The binder covers a patch of helices, strands and loops on its target, a pyridoxamine 5'-phosphate oxidase N-terminal domain-containing protein from Thiotrichaceae. Every structure and outcome here is a computed prediction, not a measurement.

Target sequence: MSNSPEQDFVTFKAKIKTLSLSTLTATGRPNISYAPFIEDENGCFYLFLSQLASHTQDLLNQPMASILLIEDEQDARQLFARQRISYDCDVSIVQSDEACYSDRLDKFEQSFGSIIPLLRSLPDFILFKLTPTEGRYVQGFGKAYQLTGGSLTELEHVSA

Starting design, a 63-residue minibinder: LSKKPKRDENGNLTEEEKRKYRKAYKKIFLDFFLEQGMTEEEFKEEILGLDFIFDDAEKVLKE

Folding the sequences together gives this model.
Amino acid sequence: MSNSPEQDFVTFKAKIKTLSLSTLTATGRPNISYAPFIEDENGCFYLFLSQLASHTQDLLNQPMASILLIEDEQDARQLFARQRISYDCDVSIVQSDEACYSDRLDKFEQSFGSIIPLLRSLPDFILFKLTPTEGRYVQGFGKAYQLTGGSLTELEHVSA
Amino acid sequence: LSKKPKRDENGNLTEEEKRKYRKAYKKIFLDFFLEQGMTEEEFKEEILGLDFIFDDAEKVLKE
């Protein structure tokens, strides 16, 4: 019946395979898109993106982003209080000669299947690492939390 | 596709290079999805949804 908010956070995050991505254009305008992702054990997110896409150019020029993980509308009990996680992030590139590059892409393949080897074979894909700097979790009405701790995965209830 | 694609002064791919990549990728992805059992008509609809790869899918379909 009633799960802890920490368990609900973990369970919800595990359901989400794509995130909404907010980036800045060269002229300082917001740009909104989405991307498949994986996480690491330290709370960082990874995106594997083509240089053909505008969000990739944005990240290369302005290495910052905000992300949103949100439940589908049809799953929501209340549309004004959809369960969601948001992070503001710094962005860096994982170079293909770094030891963790292959490990991260192997995890992408575990989550997304045979399309990943195809993408890995293409010369213009970049592996981005998003490091959260601030985070928020809404479990539902009246249940909002600031995310804290070294990985921004610990819940601190926002007082009503 | 060039091993050393042209880049502008900010390190971004030029529009000319992007056009070359889009043309090549359209064929590569078509072949991949046809092998998965997708029709060409379905692929055209799916490529419009691949914004994480193709910024302007209508442009890709025309090229």

The patch includes the target's Q51–H55 stretch, a helix bearing I115, L118 and L119, the L122–D124 loop, and strand residues Y34 and F125. Each variant is built from and compared with the working design, the best so far. Changes always name binder residues.

## Variant 1: L13F/F52W

Loop residue L13 rests on the target's Q51. F52, in helix 2, lies against target Y34 and hydrogen-bonds through the backbone to H55. How would you describe the impact of L13F/F52W on binding?

Result: Positive, the prediction says, and this becomes the working design. F13 adds contact with target L52 and D124, W52 adds P36 and L49, and binder I53 gains a backbone hydrogen bond to target S50. Larger aromatic side chains probably cover more surface, though neither change can be credited alone.

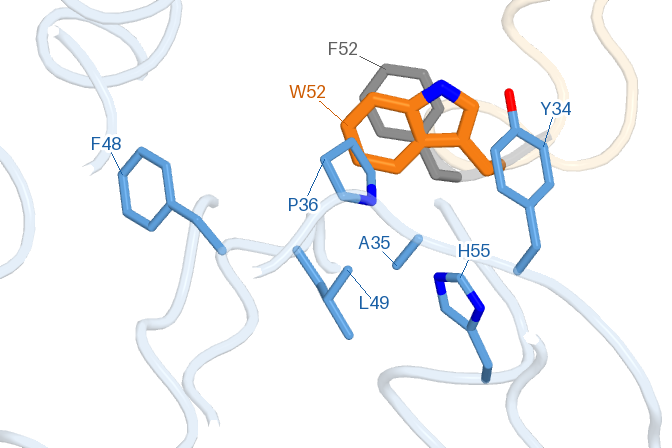
F52W near target Y34, P36, L49 and H55, with the old side chain gray, the new one orange and target residues blue. Each close-up shows one of several predicted models, with close polar atoms joined by dashes; the discussion ignores those that don't recur across predictions.

## Variant 2: F29K/F54L

F29, in helix 1, sits against the target's L118, L119 and L122, while F54, in helix 2, meets L52. F29K/F54L: keep or toss, binding-wise?

Result: Toss; predicted binding is far worse. The binder cannot be placed with confidence. A charge among leucines is a plausible cause, but F54L may contribute too.

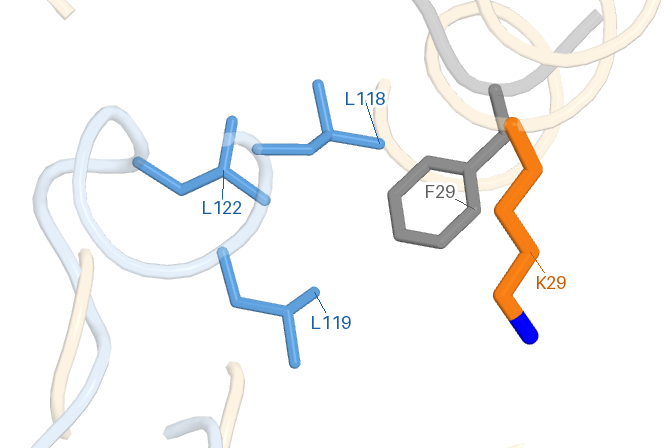
F29K near target L118, L119 and L122, with the variant laid onto the earlier pose.

## Variant 3: Y21F/F54G

Y21, in helix 1, touches the target's L52 and D124, and F54 also touches L52. Quick sanity check on Y21F/F54G: gain, loss, or wash?

Result: A large predicted loss, with no reliable binding arrangement. Glycine may strip cover from target L52 and loosen helix 2, but its effect cannot be separated from losing Y21's hydroxyl.

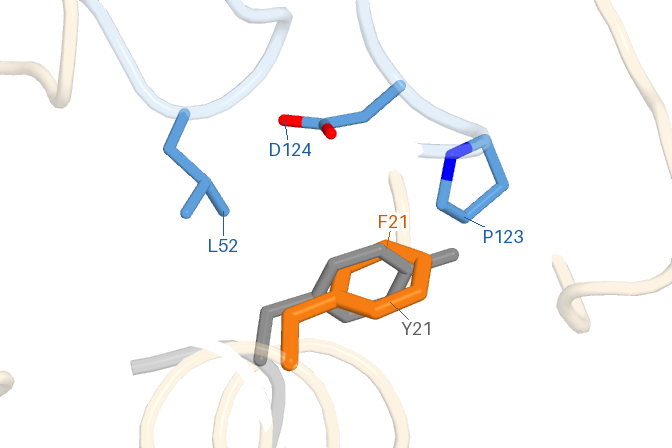
Y21F beside target L52, P123 and D124.

## Variant 4: Y25W

Y25, in helix 1, nestles against the target's L52, L122 and D124 and hydrogen-bonds to D124. Would Y25W be a stronger or a weaker candidate for binding?

Result: Far weaker, as modelled, and its placement is uncertain. Tryptophan lacks the hydroxyl and may be too bulky for this spot.

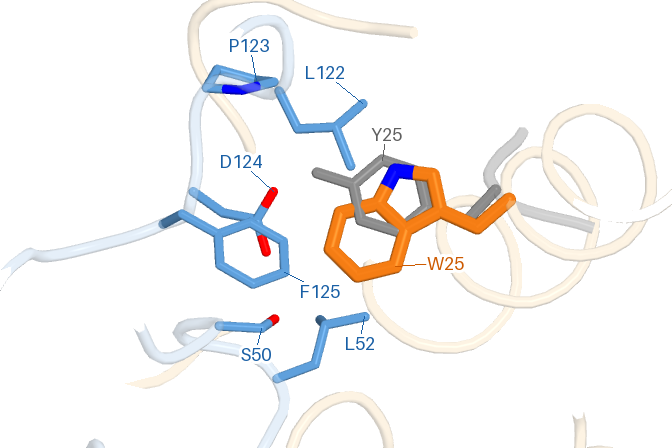
Y25W among target residues including L52, L122 and D124.

## Variant 5: F29H

F29 faces the target's L118, L119 and L122. How would you describe the impact of F29H on binding?

Result: Strongly negative in the prediction, with no dependable fit. Histidine keeps a ring but is smaller and more polar. Like variant 2, this suggests the leucines need a hydrophobic partner.

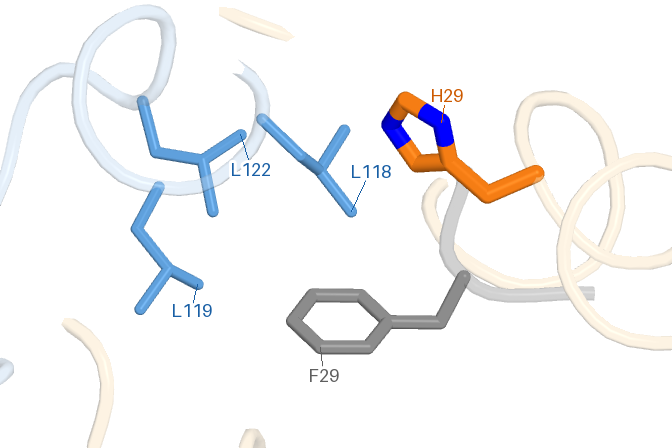
F29H near target L118, L119 and L122, with the variant superposed on the earlier pose.

## Variant 6: G49K

G49, in helix 2, only grazes the target's Y34. G49K: keep or toss, binding-wise?

Result: Keep; predicted binding improves, and G49K joins the working design. K49 also just grazes Y34, and binder I53 loses its backbone bond to target S50, so contacts do not explain the gain. Lysine may steady the helix better than glycine does.

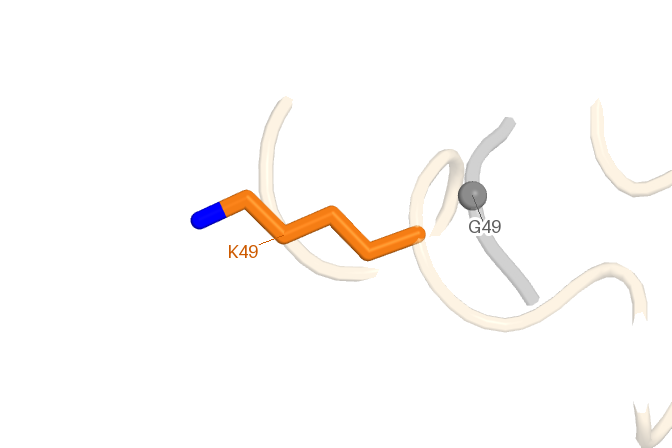
G49K, with no target residue close enough to draw.

## Variant 7: I53V/D55M

I53, in helix 2, contacts the target's L119 and F125. Loop residue D55 lies against target A53 and S54, hydrogen-bonding to S54's side chain and backbone. Quick sanity check on I53V/D55M: gain, loss, or wash?

Result: A large computed loss. V53 moves to target Y34, A35 and P36, with a backbone bond to H55. M55 makes no lasting contact, and binder W52 leaves target L49. This segment appears to slip, and either change could be responsible.

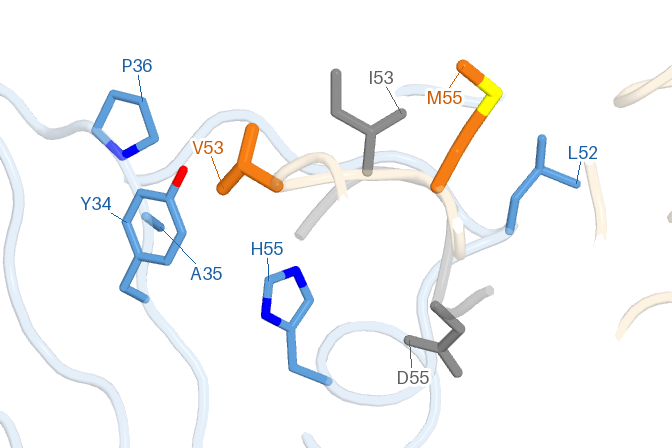
I53V/D55M near target Y34, A35, P36, L52 and H55, with the old binder laid onto the new pose.

## Variant 8: Y25Q/I53L

Y25 touches the target's L52 and L122 and bonds to D124, while I53 meets L119 and F125. Would Y25Q/I53L be a stronger or a weaker candidate?

Result: Much weaker, by prediction. Q25 keeps the D124 bond but loses the ring's packing, and L53 retains only F125. Binder K4 and P5 gain contacts, while N12, F13 and I28 lose some. Reduced hydrophobic packing may be the cause, though the two changes cannot be disentangled.

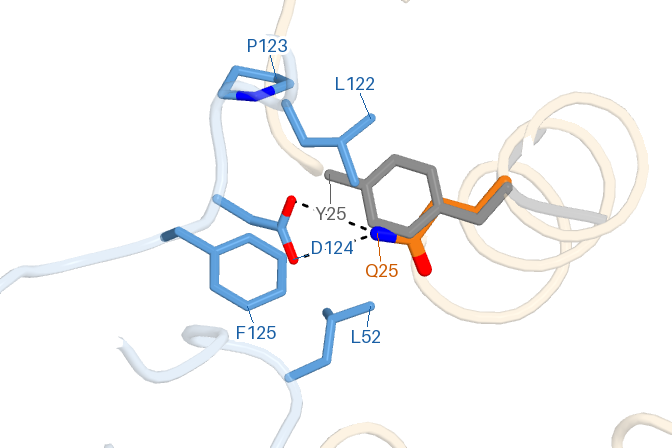
Y25Q beside target L52, L122, P123, D124 and F125.

## Variant 9: F33Y

F33, in helix 1, has no consistent contact with the target. How would you describe the impact of F33Y on binding?

Result: Positive, as computed, so F33Y is carried forward. Y33 brushes target I115, too lightly to explain much. A ring with a polar tip may suit the interface's edge.

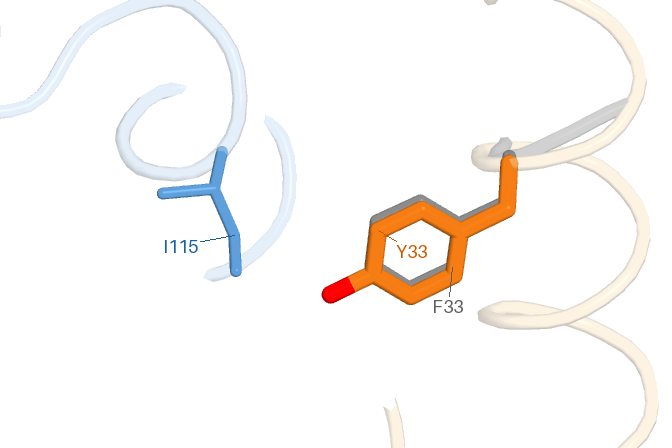
F33Y near target I115.

## Variant 10: N12G

Loop residue N12 leans on the target's Q57. N12G: keep or toss, binding-wise?

Result: Either. Predicted binding is about the same, and the working design retains N12. G12 makes a backbone hydrogen bond to Q57, perhaps offsetting the lost side chain.

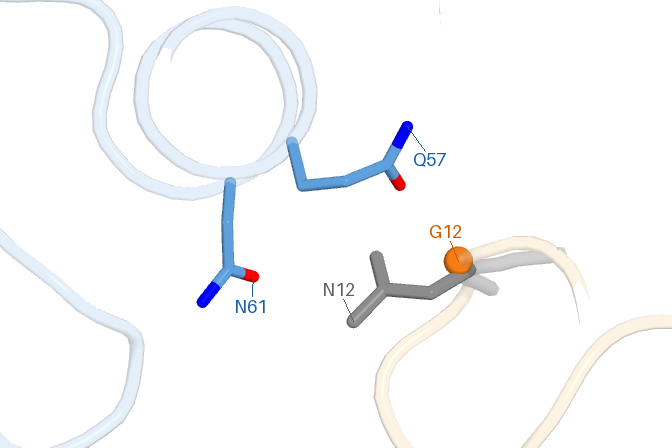
N12G near target Q57 and N61.

## Variant 11: K62N

K62, in helix 3, makes no regular contact with the target. Quick sanity check on K62N: gain, loss, or wash?

Result: A predicted wash, so K62 stays. N62 also remains off the interface, which probably explains the indifference.

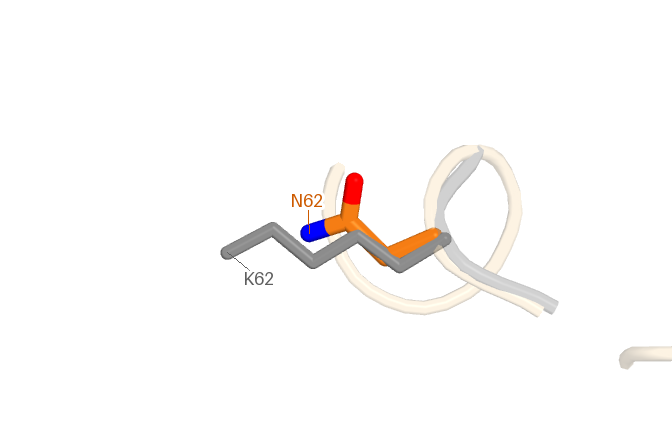
K62N, with no target residue near enough to show.

## Variant 12: Q36E

Q36, in helix 1, lightly touches the target's S114. Would Q36E be a stronger or a weaker candidate?

Result: Neither; it is modelled as about equivalent and is not adopted. E36 hydrogen-bonds to S114, but a bond at the rim may offer little over bonding to water.

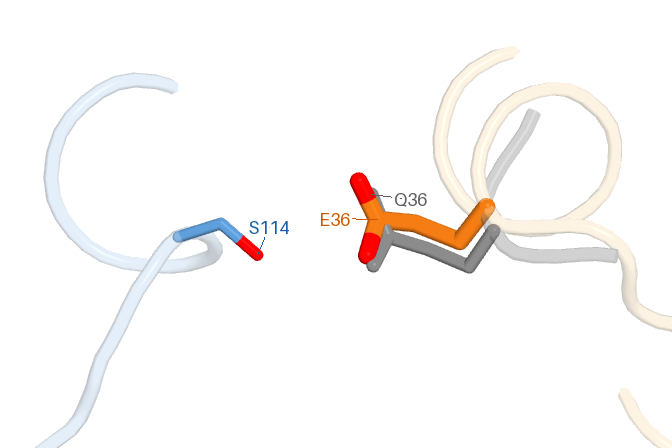
Q36E beside target S114.

## Variant 13: D51S

D51, in helix 2, has no persistent target contact. How would you describe the impact of D51S on binding?

Result: Negative, according to the prediction. S51 skims target Y34, while binder I53 loses target L119. The effect may be indirect, through the positioning of helix 2.

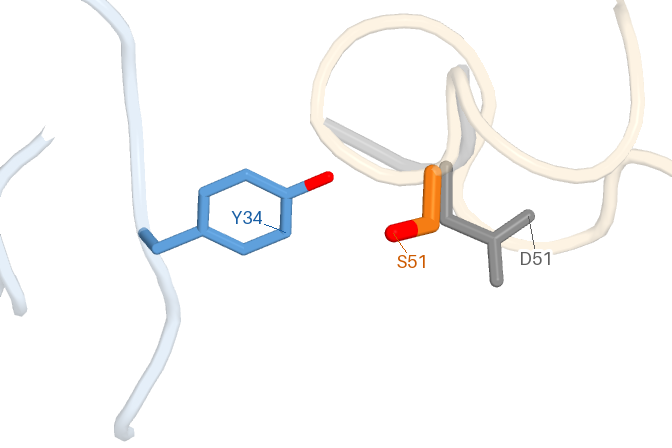
D51S near target Y34.

## Variant 14: K27E

K27, in helix 1, does not regularly touch the target. K27E: keep or toss, binding-wise?

Result: Toss; predicted binding worsens greatly, and no trustworthy arrangement emerges. Target contacts do not account for this. Reversing the charge might disturb the binder's own fold.

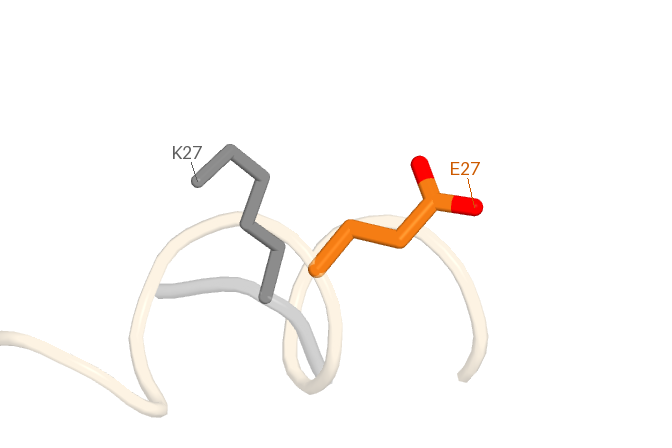
K27E laid onto the earlier pose, with no target residue close enough to draw.

## Variant 15: F32L

F32, in helix 1, covers the target's S114, I115 and L118. Quick sanity check on F32L: gain, loss, or wash?

Result: A large predicted loss, leaving the binder's position uncertain. Leucine is still hydrophobic, so the ring's size and flat face probably matter against this target helix.

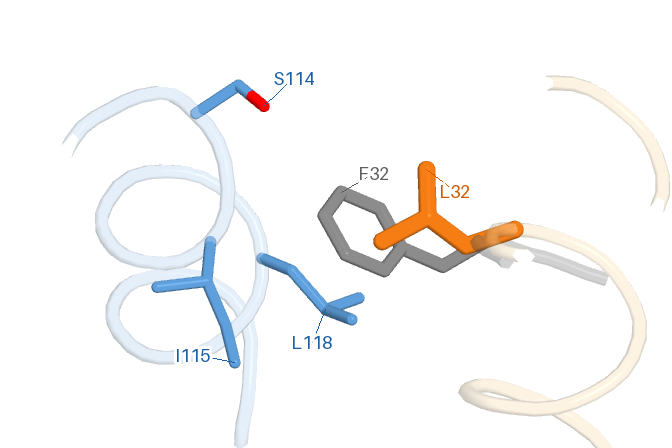
F32L beside target S114, I115 and L118.

## Variant 16: Y33R

Y33 makes glancing contact with the target's I115. Would Y33R be a stronger or a weaker candidate?

Result: Far weaker, as computed. R33 still brushes I115, but binder L1, I28 and W52 lose target P123, L122 and L49, respectively. Since phenylalanine and tyrosine both fare better, a ring here may support the wider interface.

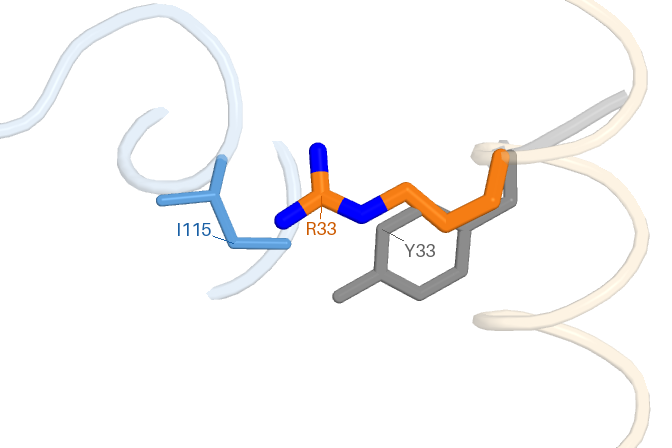
Y33R near target I115.

## Variant 17: D55S

D55 rests on the target's A53 and S54 and hydrogen-bonds to S54. How would you describe the impact of D55S on binding?

Result: Strongly negative, in the model. S55 holds no stable target contact. Serine is probably too short to replace the carboxylate's bonds.

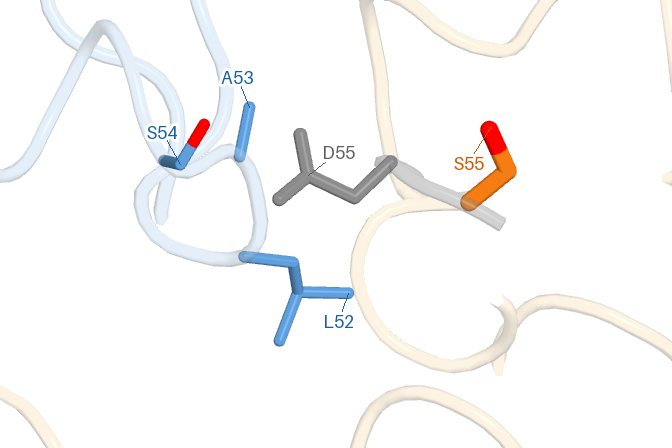
D55S beside target L52, A53 and S54.

## Variant 18: D55T

D55 again starts out against the target's A53, bonded to both the side chain and backbone of S54. D55T: keep or toss, binding-wise?

Result: Toss; predicted binding is much worse. T55 touches A53 but makes no bond to S54. Binder F29 gains target I115, while W52 loses L49. Methionine, serine and threonine all forfeit the S54 bonds, suggesting that these anchor the loop.

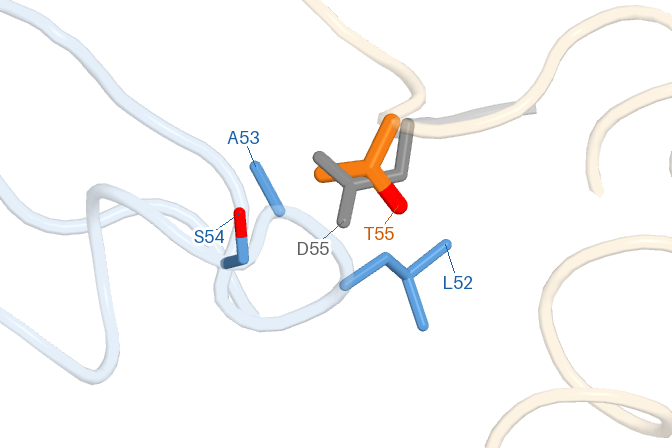
D55T beside target L52, A53 and S54.

## What the target wants

The best design is variant 9, carrying L13F/F33Y/G49K/F52W. It is predicted to bind far better than the start, with a confidently modelled interface.

Final design: LSKKPKRDENGNFTEEEKRKYRKAYKKIFLDFYLEQGMTEEEFKEEILKLDWIFDDAEKVLKE

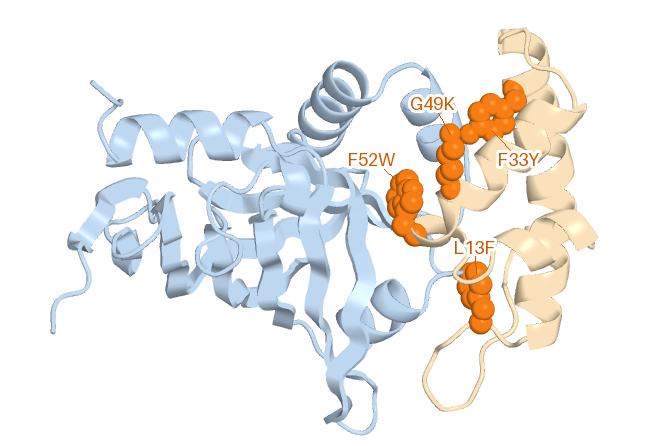
The final complex, with the target pale blue, the binder pale orange and side chains that differ from the start as orange spheres.

The predictions favor aromatic side chains along binder helix 1: F29 against the target's L118, L119 and L122, F32 against I115 and L118, and Y25 both packing on L52 and bonding to D124. They also favor aspartate at binder position 55, bonded to target S54. Binder F13 and W52 help as a pair, and Y33 and K49 each help with little direct contact. Binder Y21, I53 and F54 add hydrophobic packing and are best retained, though none is tested alone.

Binder positions 12, 36 and 62 tolerate the changes tried. The predictions argue against polar residues at 29, tryptophan at 25, leucine at 32, arginine at 33 and replacing D55. They also disfavor K27E and D51S, so a residue that misses the target is not necessarily free to change.